# Nanobody mutations against a Streptomycetaceae winged helix-turn-helix transcriptional regulator

Target sequence: MPDRIGRWRRRGSDGDQGRQRDGSSEYLQRNPEKFPMADSDRFLQGIHDVRHLISGEWTWDVLVTLHGGPLHYTILLDAIQSKQNGSGWPGKKHNYLRDGTLNRTLRRLEQGDLVKHNRETEFPYRSAYELTPPAKELLTAMVPVVVWAESNADLVEHARQRRRAEKSGGD

Starting nanobody: QVQLVESGGGLVQAGDSLRLSCAASGRTSSIHAMGWFRQAPGKERERVASILIKEGRTDYADSVKGRFTISRDNAKRTLYLQMNTLKPEDTAVYYCAASTYDGELYWGQGTQVTVSS

Folding the sequences together gives this model.
Amino acid sequence: MPDRIGRWRRRGSDGDQGRQRDGSSEYLQRNPEKFPMADSDRFLQGIHDVRHLISGEWTWDVLVTLHGGPLHYTILLDAIQSKQNGSGWPGKKHNYLRDGTLNRTLRRLEQGDLVKHNRETEFPYRSAYELTPPAKELLTAMVPVVVWAESNADLVEHARQRRRAEKSGGD
Amino acid sequence: QVQLVESGGGLVQAGDSLRLSCAASGRTSSIHAMGWFRQAPGKERERVASILIKEGRTDYADSVKGRFTISRDNAKRTLYLQMNTLKPEDTAVYYCAASTYDGELYWGQGTQVTVSS
């Protein structure tokens, strides 16, 4: 079970003469002098891969909502719409999730194997969307990032407020 | 929240035709599939025919294919089963069923069809 995504900055490791990479382990137990330096290209590639897999304004809403189990399309749509949550960030007002947008989001997530669409082939033809095992693992892997955001709530709120002030034409 | 009422059953002779109707009421816009099922004495309920509302795709049990036709009047929210060339083995209570997008399943009370030799 992946439990962490490393956030270590590069460390100067001037004494390493071998030019060998430390190995494939991404999350060596807090060995920052070697892990960040030895794995920086791999870490950056992983960040890029994740960014591309989870692109889209509503992707996290869909993934988090489906974490509670499989849902029919209309139930999923209603669950997201009824929250009336915005992220609190400026730039895009709280858009009501539209049918077409959810459909495109689900299609993209299916293409990336993060969501599957289960359909019965006989009456009653039940149909539901469900997280794949990799998607569940991804949500679990995001927990430390969410904890970091919560632990830095003042930083996050201050950044949101400054961004709002800029969008409102400055004060 | 969906109510289904069947009609059109009765006693007929082998070779005759009957048309069953199923009137749907309530939140009928939530229905994505409908079907006809039947249960003969001492047997389990079996699918006779079904239809996906948006796609229009129909499916039939092998025992009725070519003799029965399922259809729907979208304006009236009524499901039909045209039963031609009836046989004694078609004798059963016929049930209308509906499946909704949110996964709920609704049944009518049934209508008796009896086909005598």

The nanobody began against a target loop bearing Phe123, Pro124 and Tyr125, with CDR3 also reaching the target's His72, Thr74 and Ile75. All structures and binding outcomes here were computed, and none was measured.

Each round mutated the parent sequence, the best nanobody up to that point. Numbering runs sequentially along each chain, without an antibody scheme.

## Round 1: Ala33 to Leu, Asp102 to Arg, Leu105 to Tyr

Ala33 in CDR1 lay against target Phe123 and Tyr125. In CDR3, Asp102 touched target Ile75, and Leu105 met target Phe123 and Pro124. The triple variant was predicted to bind much worse and could not be placed reliably. Larger side chains may have crowded Phe123, but no single mutation could be blamed.

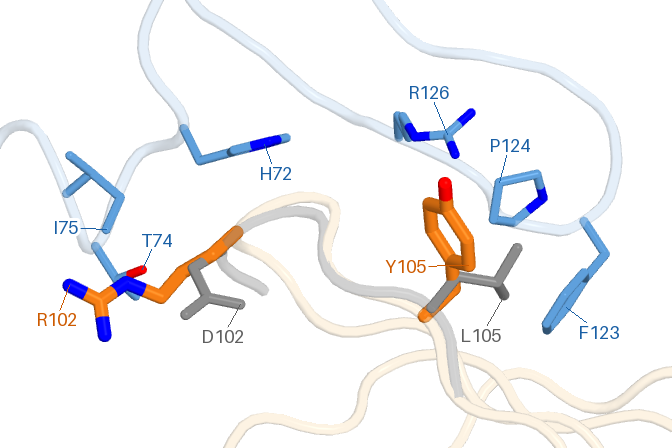
Asp102 to Arg and Leu105 to Tyr near target Ile75, Phe123 and Pro124, with old side chains gray, new ones orange and target residues blue. Only one of the repeated predictions is pictured each time, with dashes for its possible hydrogen bonds; the text goes by what most predictions agree on, which may be fewer bonds.

## Round 2: Ala33 to Pro

The methyl group of Ala33 rested against target Phe123 and Tyr125. With proline there, the modelled association deteriorated sharply, leaving no dependable pose. Proline adds bulk and removes a backbone hydrogen-bond donor, and either could have disturbed the fit.

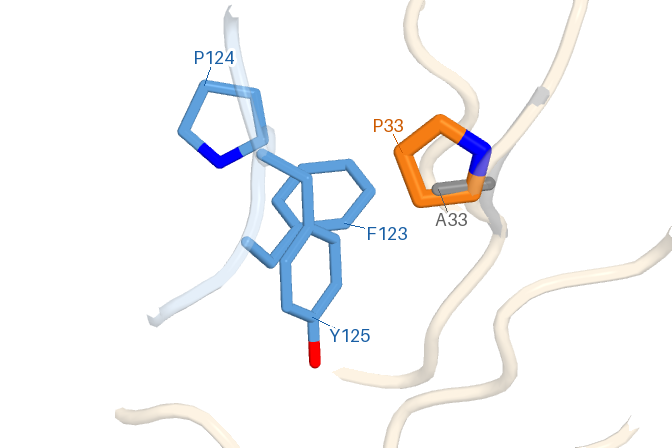
Ala33 to Pro beside target Phe123, Pro124 and Tyr125.

## Round 3: Ala97 to Ile

Ala97, at the base of CDR3, contacted target Phe123. For the isoleucine variant, predicted affinity fell relative to the parent sequence. Its placement was uncertain, but a branched side chain may have taken space the ring needed.

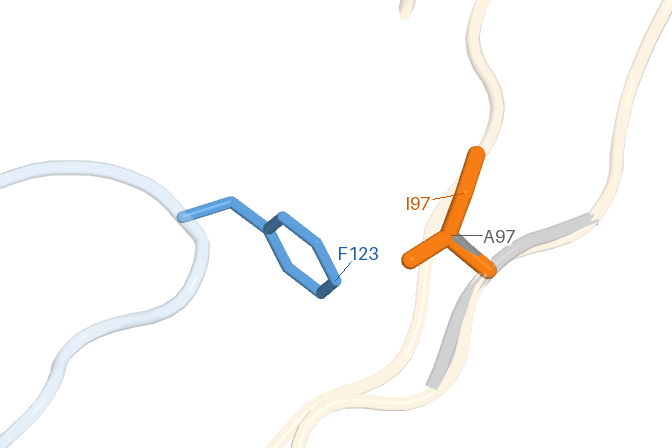
Ala97 to Ile beside target Phe123.

## Round 4: Ala33 to Tyr

Tyrosine replaced the alanine touching target Phe123 and Tyr125. Carrying it, the nanobody was expected to attach far less firmly, and no clear binding mode emerged. Like leucine and proline, tyrosine is larger than alanine, suggesting that this position had little spare room.

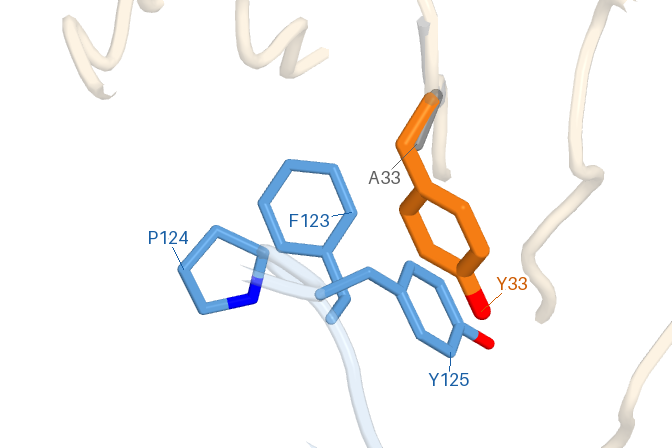
Ala33 to Tyr beside target Phe123, Pro124 and Tyr125.

## Round 5: Arg57 to Thr, Asp102 to Arg, Gly103 to Glu

Arg57 in CDR2 grazed target Thr121 and Tyr125. In CDR3, Asp102 touched target Ile75, and Gly103 brushed target His72 and Arg126. This variant was predicted to bind better and became the parent sequence.

The pose shifted. Arg102 lay against target Tyr73 and formed a salt bridge with target Asp99, Glu103 hydrogen-bonded to target His72, and Thr57 made no lasting contact. The nanobody's Leu52 and Glu55 also reached target Arg119, the latter through a salt bridge, and its Tyr101 met target Asn103. Better charge pairing probably helped, though the mutations could not be credited separately.

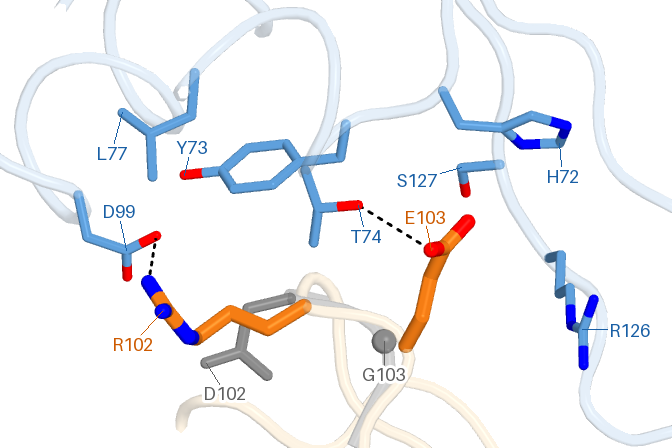
Asp102 to Arg and Gly103 to Glu near target His72, Tyr73, Asp99 and Arg126.

## Round 6: Met34 to Ile, Ala98 to Thr, Arg102 to Tyr

Met34 in CDR1 and Ala98 in CDR3 only skimmed target Phe123, while Arg102 touched target Tyr73 and paired with target Asp99. With these mutations, the computed association weakened and the pose became unreliable. Tyrosine cannot form the salt bridge, although the two branched replacements might also have distorted the loops.

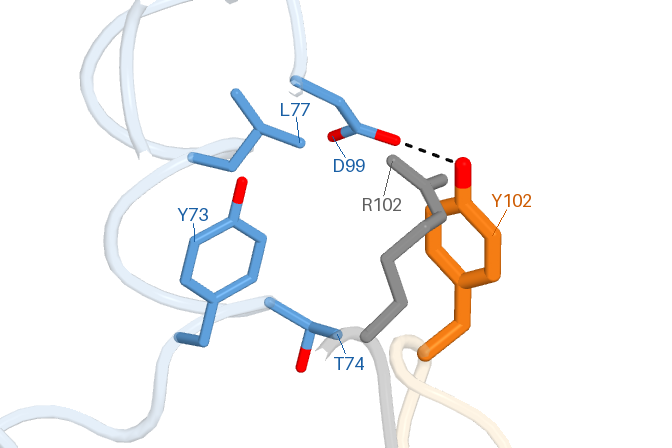
Arg102 to Tyr near target Tyr73, Thr74 and Asp99.

## Round 7: Ser99 to Glu

Ser99 in CDR3 contacted target Phe123 and Pro124 and hydrogen-bonded to the Pro124 backbone. For the glutamate variant, predicted affinity dropped, with no trustworthy pose. The longer side chain may have lacked room in this parent sequence, where the nanobody's His32 engaged the same stretch of backbone.

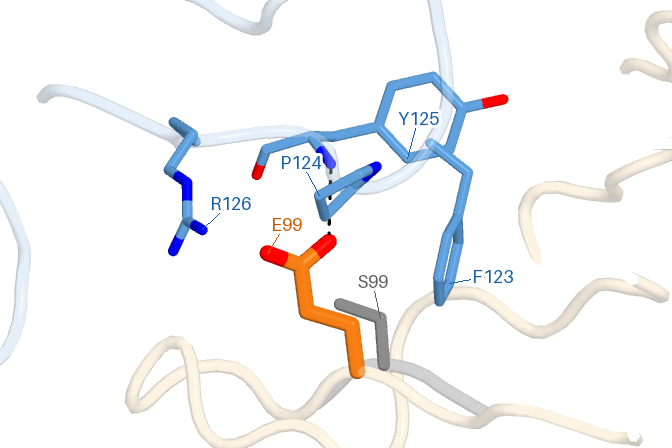
Ser99 to Glu beside target Phe123, Pro124, Tyr125 and Arg126.

## Round 8: His32 to Asp

His32 in CDR1 leaned on target Tyr125 and hydrogen-bonded to the backbone of target Pro124 and Tyr125. Carrying aspartate, the nanobody was expected to attach more firmly, and the mutation was kept.

Asp32 formed a salt bridge with target Arg119, and the nanobody's framework Arg47 gained one with target Glu122. These charge pairs apparently outweighed the loss of the histidine's contacts, along with the Ser99 hydrogen bond and Leu105 contact to target Pro124.

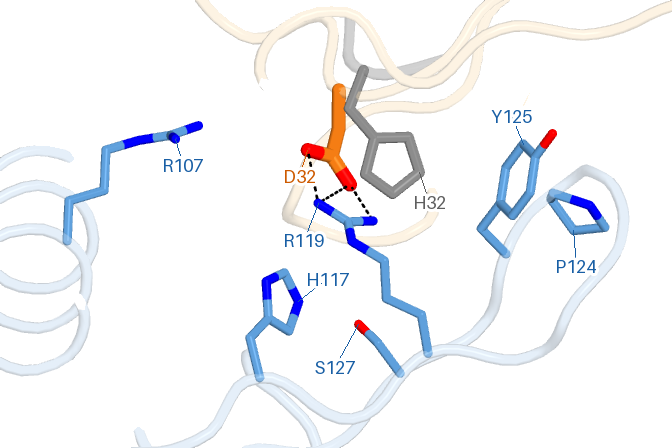
His32 to Asp near target Arg119, Pro124 and Tyr125.

## Round 9: Leu52 to Asn

Leu52 in CDR2 lay against target Arg119 and Tyr125. The asparagine variant was predicted to bind worse. Asn52 retained only Tyr125, and the nanobody's Glu103 lost contact with target Arg126. Its Lys54 gained a salt bridge to target Glu110 and a hydrogen bond to target His117, but these seemingly did not repay the lost nonpolar packing.

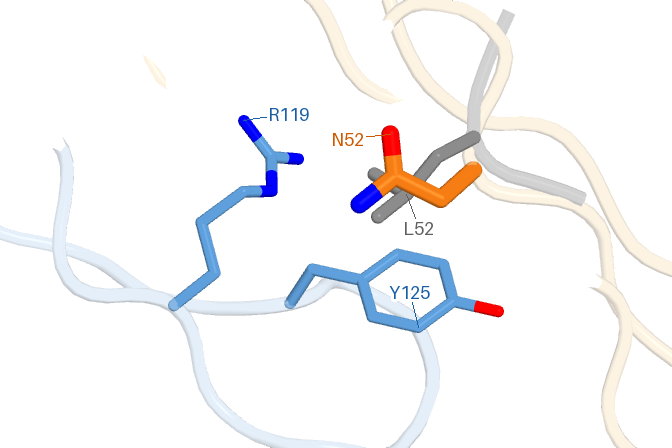
Leu52 to Asn beside target Arg119 and Tyr125.

## Round 10: Gly35 to Leu

Gly35 in CDR1 made only a glancing contact with target Phe123. With leucine, the modelled association deteriorated greatly, and the nanobody found no convincing placement. The absence of a side chain had probably left room for the ring.

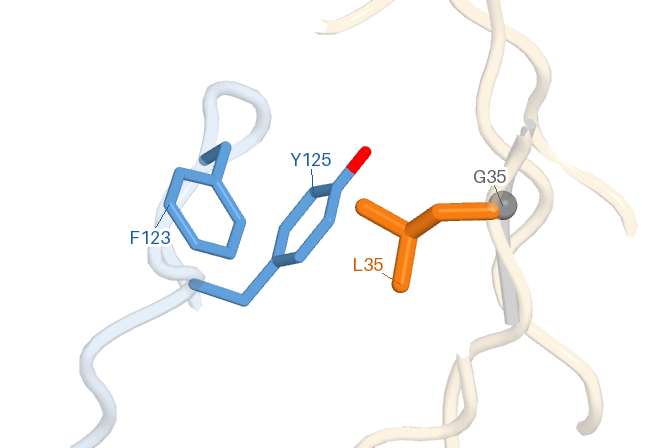
Gly35 to Leu near target Phe123 and Tyr125.

## Round 11: Ser99 to Glu

In the parent sequence containing Asp32, Ser99 touched target Phe123 and Pro124 without its earlier hydrogen bond. For the glutamate variant, predicted affinity rose, and the mutation was carried forward.

Glu99 kept both contacts and hydrogen-bonded to the backbone of target Tyr125 and Arg126, while the nanobody's Glu103 settled against target His72. Only position 32 distinguished this variant from that of round 7, so replacing the histidine had plausibly freed the backbone for the carboxylate.

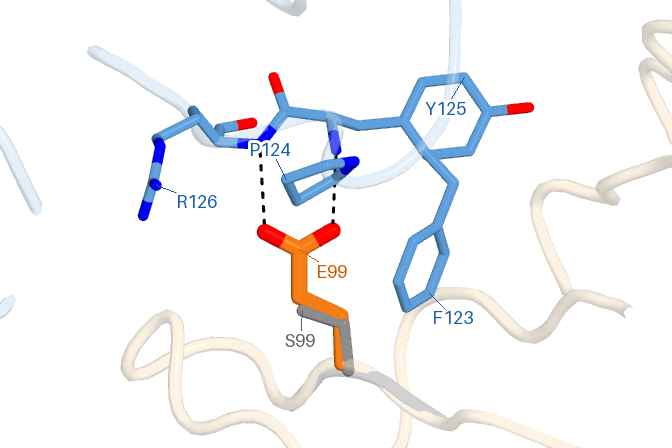
Ser99 to Glu beside target Phe123, Pro124, Tyr125 and Arg126.

## Round 12: Glu103 to Arg

Glu103 touched target His72 and Arg126 and hydrogen-bonded to His72 and the backbone of target Ser127. Carrying arginine, the nanobody was expected to attach much less firmly, and its pose was unresolved. The reversal likely removed a hydrogen-bond acceptor and put positive charge beside Arg126.

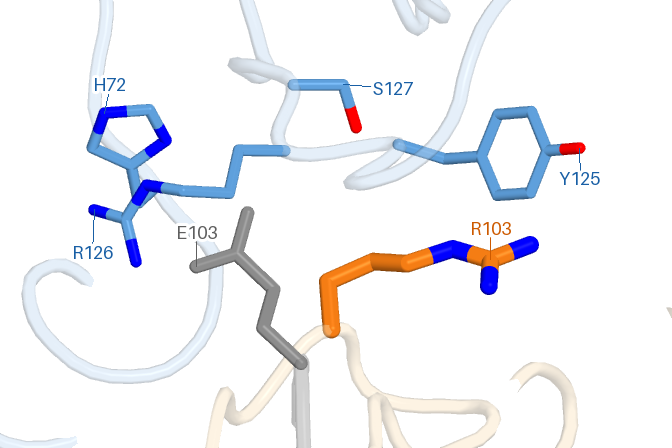
Glu103 to Arg near target His72, Arg126 and Ser127.

## Round 13: Ser50 to Tyr

Ser50 in CDR2 touched target Phe123 and Tyr125, hydrogen-bonding to the latter. The tyrosine variant was predicted to bind far worse and could not be positioned with confidence. Tyrosine retains a hydroxyl, but its ring was probably too large for this spot.

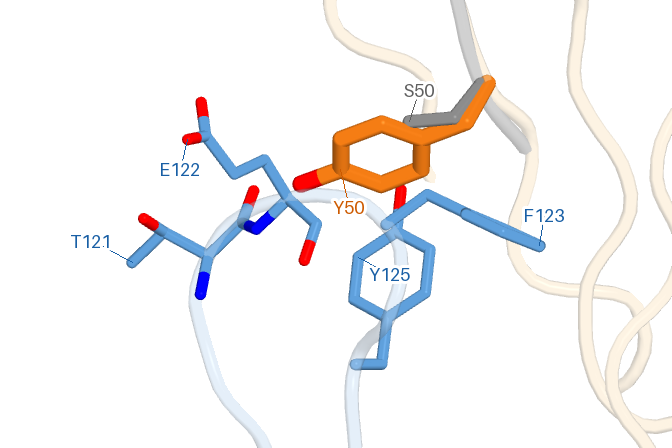
Ser50 to Tyr beside target Phe123 and Tyr125.

## Round 14: Leu52 to Asn

Leu52 still spanned target Arg119 and Tyr125 in the parent sequence containing Glu99. With asparagine, the computed association deteriorated markedly. Asn52 again kept only Tyr125, and the nanobody's Ser50 lost its packing against that ring. Its Lys54 moved against the like-charged target Arg119, which may have deepened the loss, even though its Asp59 drew away from the like-charged target Glu122.

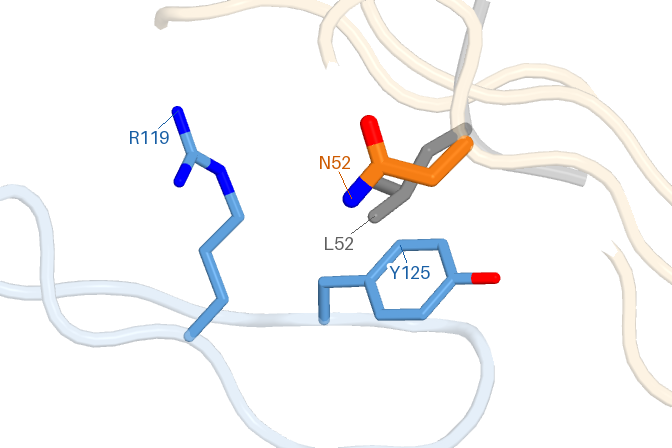
Leu52 to Asn beside target Arg119 and Tyr125.

## Round 15: Ile51 to Met, Asp59 to Tyr, Arg102 to Phe

In CDR2, Ile51 grazed target Tyr125, and Asp59 sat against the like-charged target Glu122. Arg102 touched target Tyr73 and Thr74 and paired with target Asp99. For this variant, predicted affinity fell steeply.

Met51 only brushed target Tyr125, and Tyr59 skimmed that ring and target Thr121. Phe102 kept the packing but not the salt bridge. The nanobody's Tyr101 lost its hydrogen bond to target Asp99, as did its Glu103 to the target Ser127 backbone, while its Arg47 gained one to the target Phe123 backbone. The lost polar contacts offered a plausible explanation, although no mutation was isolated.

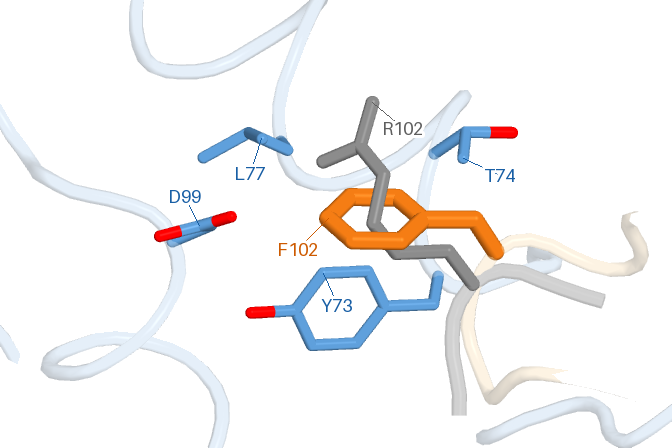
Arg102 to Phe near target Tyr73, Thr74 and Asp99.

## Round 16: Glu99 to Ala

Glu99 lay against target Phe123 and Pro124 and hydrogen-bonded to the backbone of target Tyr125 and Arg126. Carrying alanine, the nanobody was expected to attach far less firmly. Ala99 kept the packing but lost the hydrogen bonds, and the nanobody's Arg47 no longer rested against target Glu122. This suggested that the carboxylate supplied glutamate's advantage once Asp32 was present.

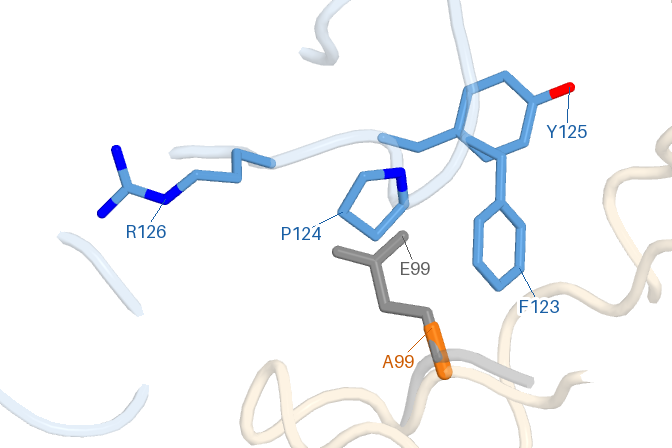
Glu99 to Ala beside target Phe123, Pro124, Tyr125 and Arg126.

## The resulting nanobody

The best design came from round 11 and carried His32 to Asp, Arg57 to Thr, Ser99 to Glu, Asp102 to Arg and Gly103 to Glu. It was predicted to bind far better than the starting nanobody, with moderate confidence in the modelled interface.

Final sequence: QVQLVESGGGLVQAGDSLRLSCAASGRTSSIDAMGWFRQAPGKERERVASILIKEGTTDYADSVKGRFTISRDNAKRTLYLQMNTLKPEDTAVYYCAAETYREELYWGQGTQVTVSS

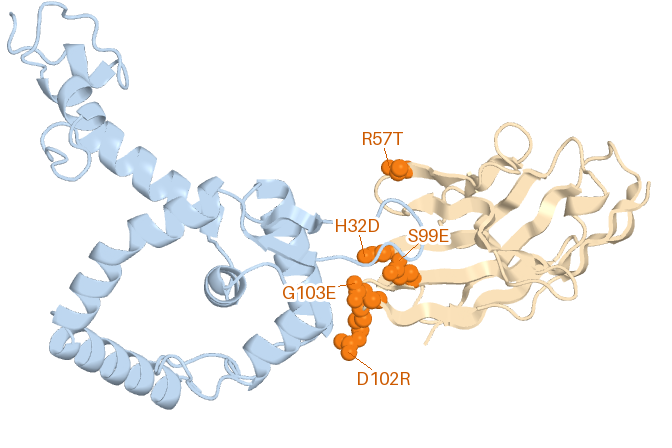
The whole final complex, with the target pale blue, the nanobody pale orange and side chains that differ from the start as orange spheres.

## What the target wants from a binder

The predictions favored a close fit around target Phe123 and Tyr125. Small nanobody residues (Ala33, Gly35, Ser50 and Ala97) lined this region alongside Phe37 and Leu105, while nonpolar Leu52 spanned target Tyr125 and Arg119.

Around that core, they favored complementary polar groups. The nanobody's Asp32 and Glu55 paired with target Arg119, its Arg47 with target Glu122, and its Tyr101 and Arg102 with target Asp99. Its Glu103 engaged target His72 and the Ser127 backbone. Its Glu99 reached the backbone of target Tyr125 and Arg126, but was favored only after His32 had become Asp.

The predictions argued against enlarging the small core residues, placing asparagine at 52 or positive charge at 103, and trimming Glu99 to alanine. Aromatic residues at 102 also appeared unfavorable, though they were tried only alongside other mutations.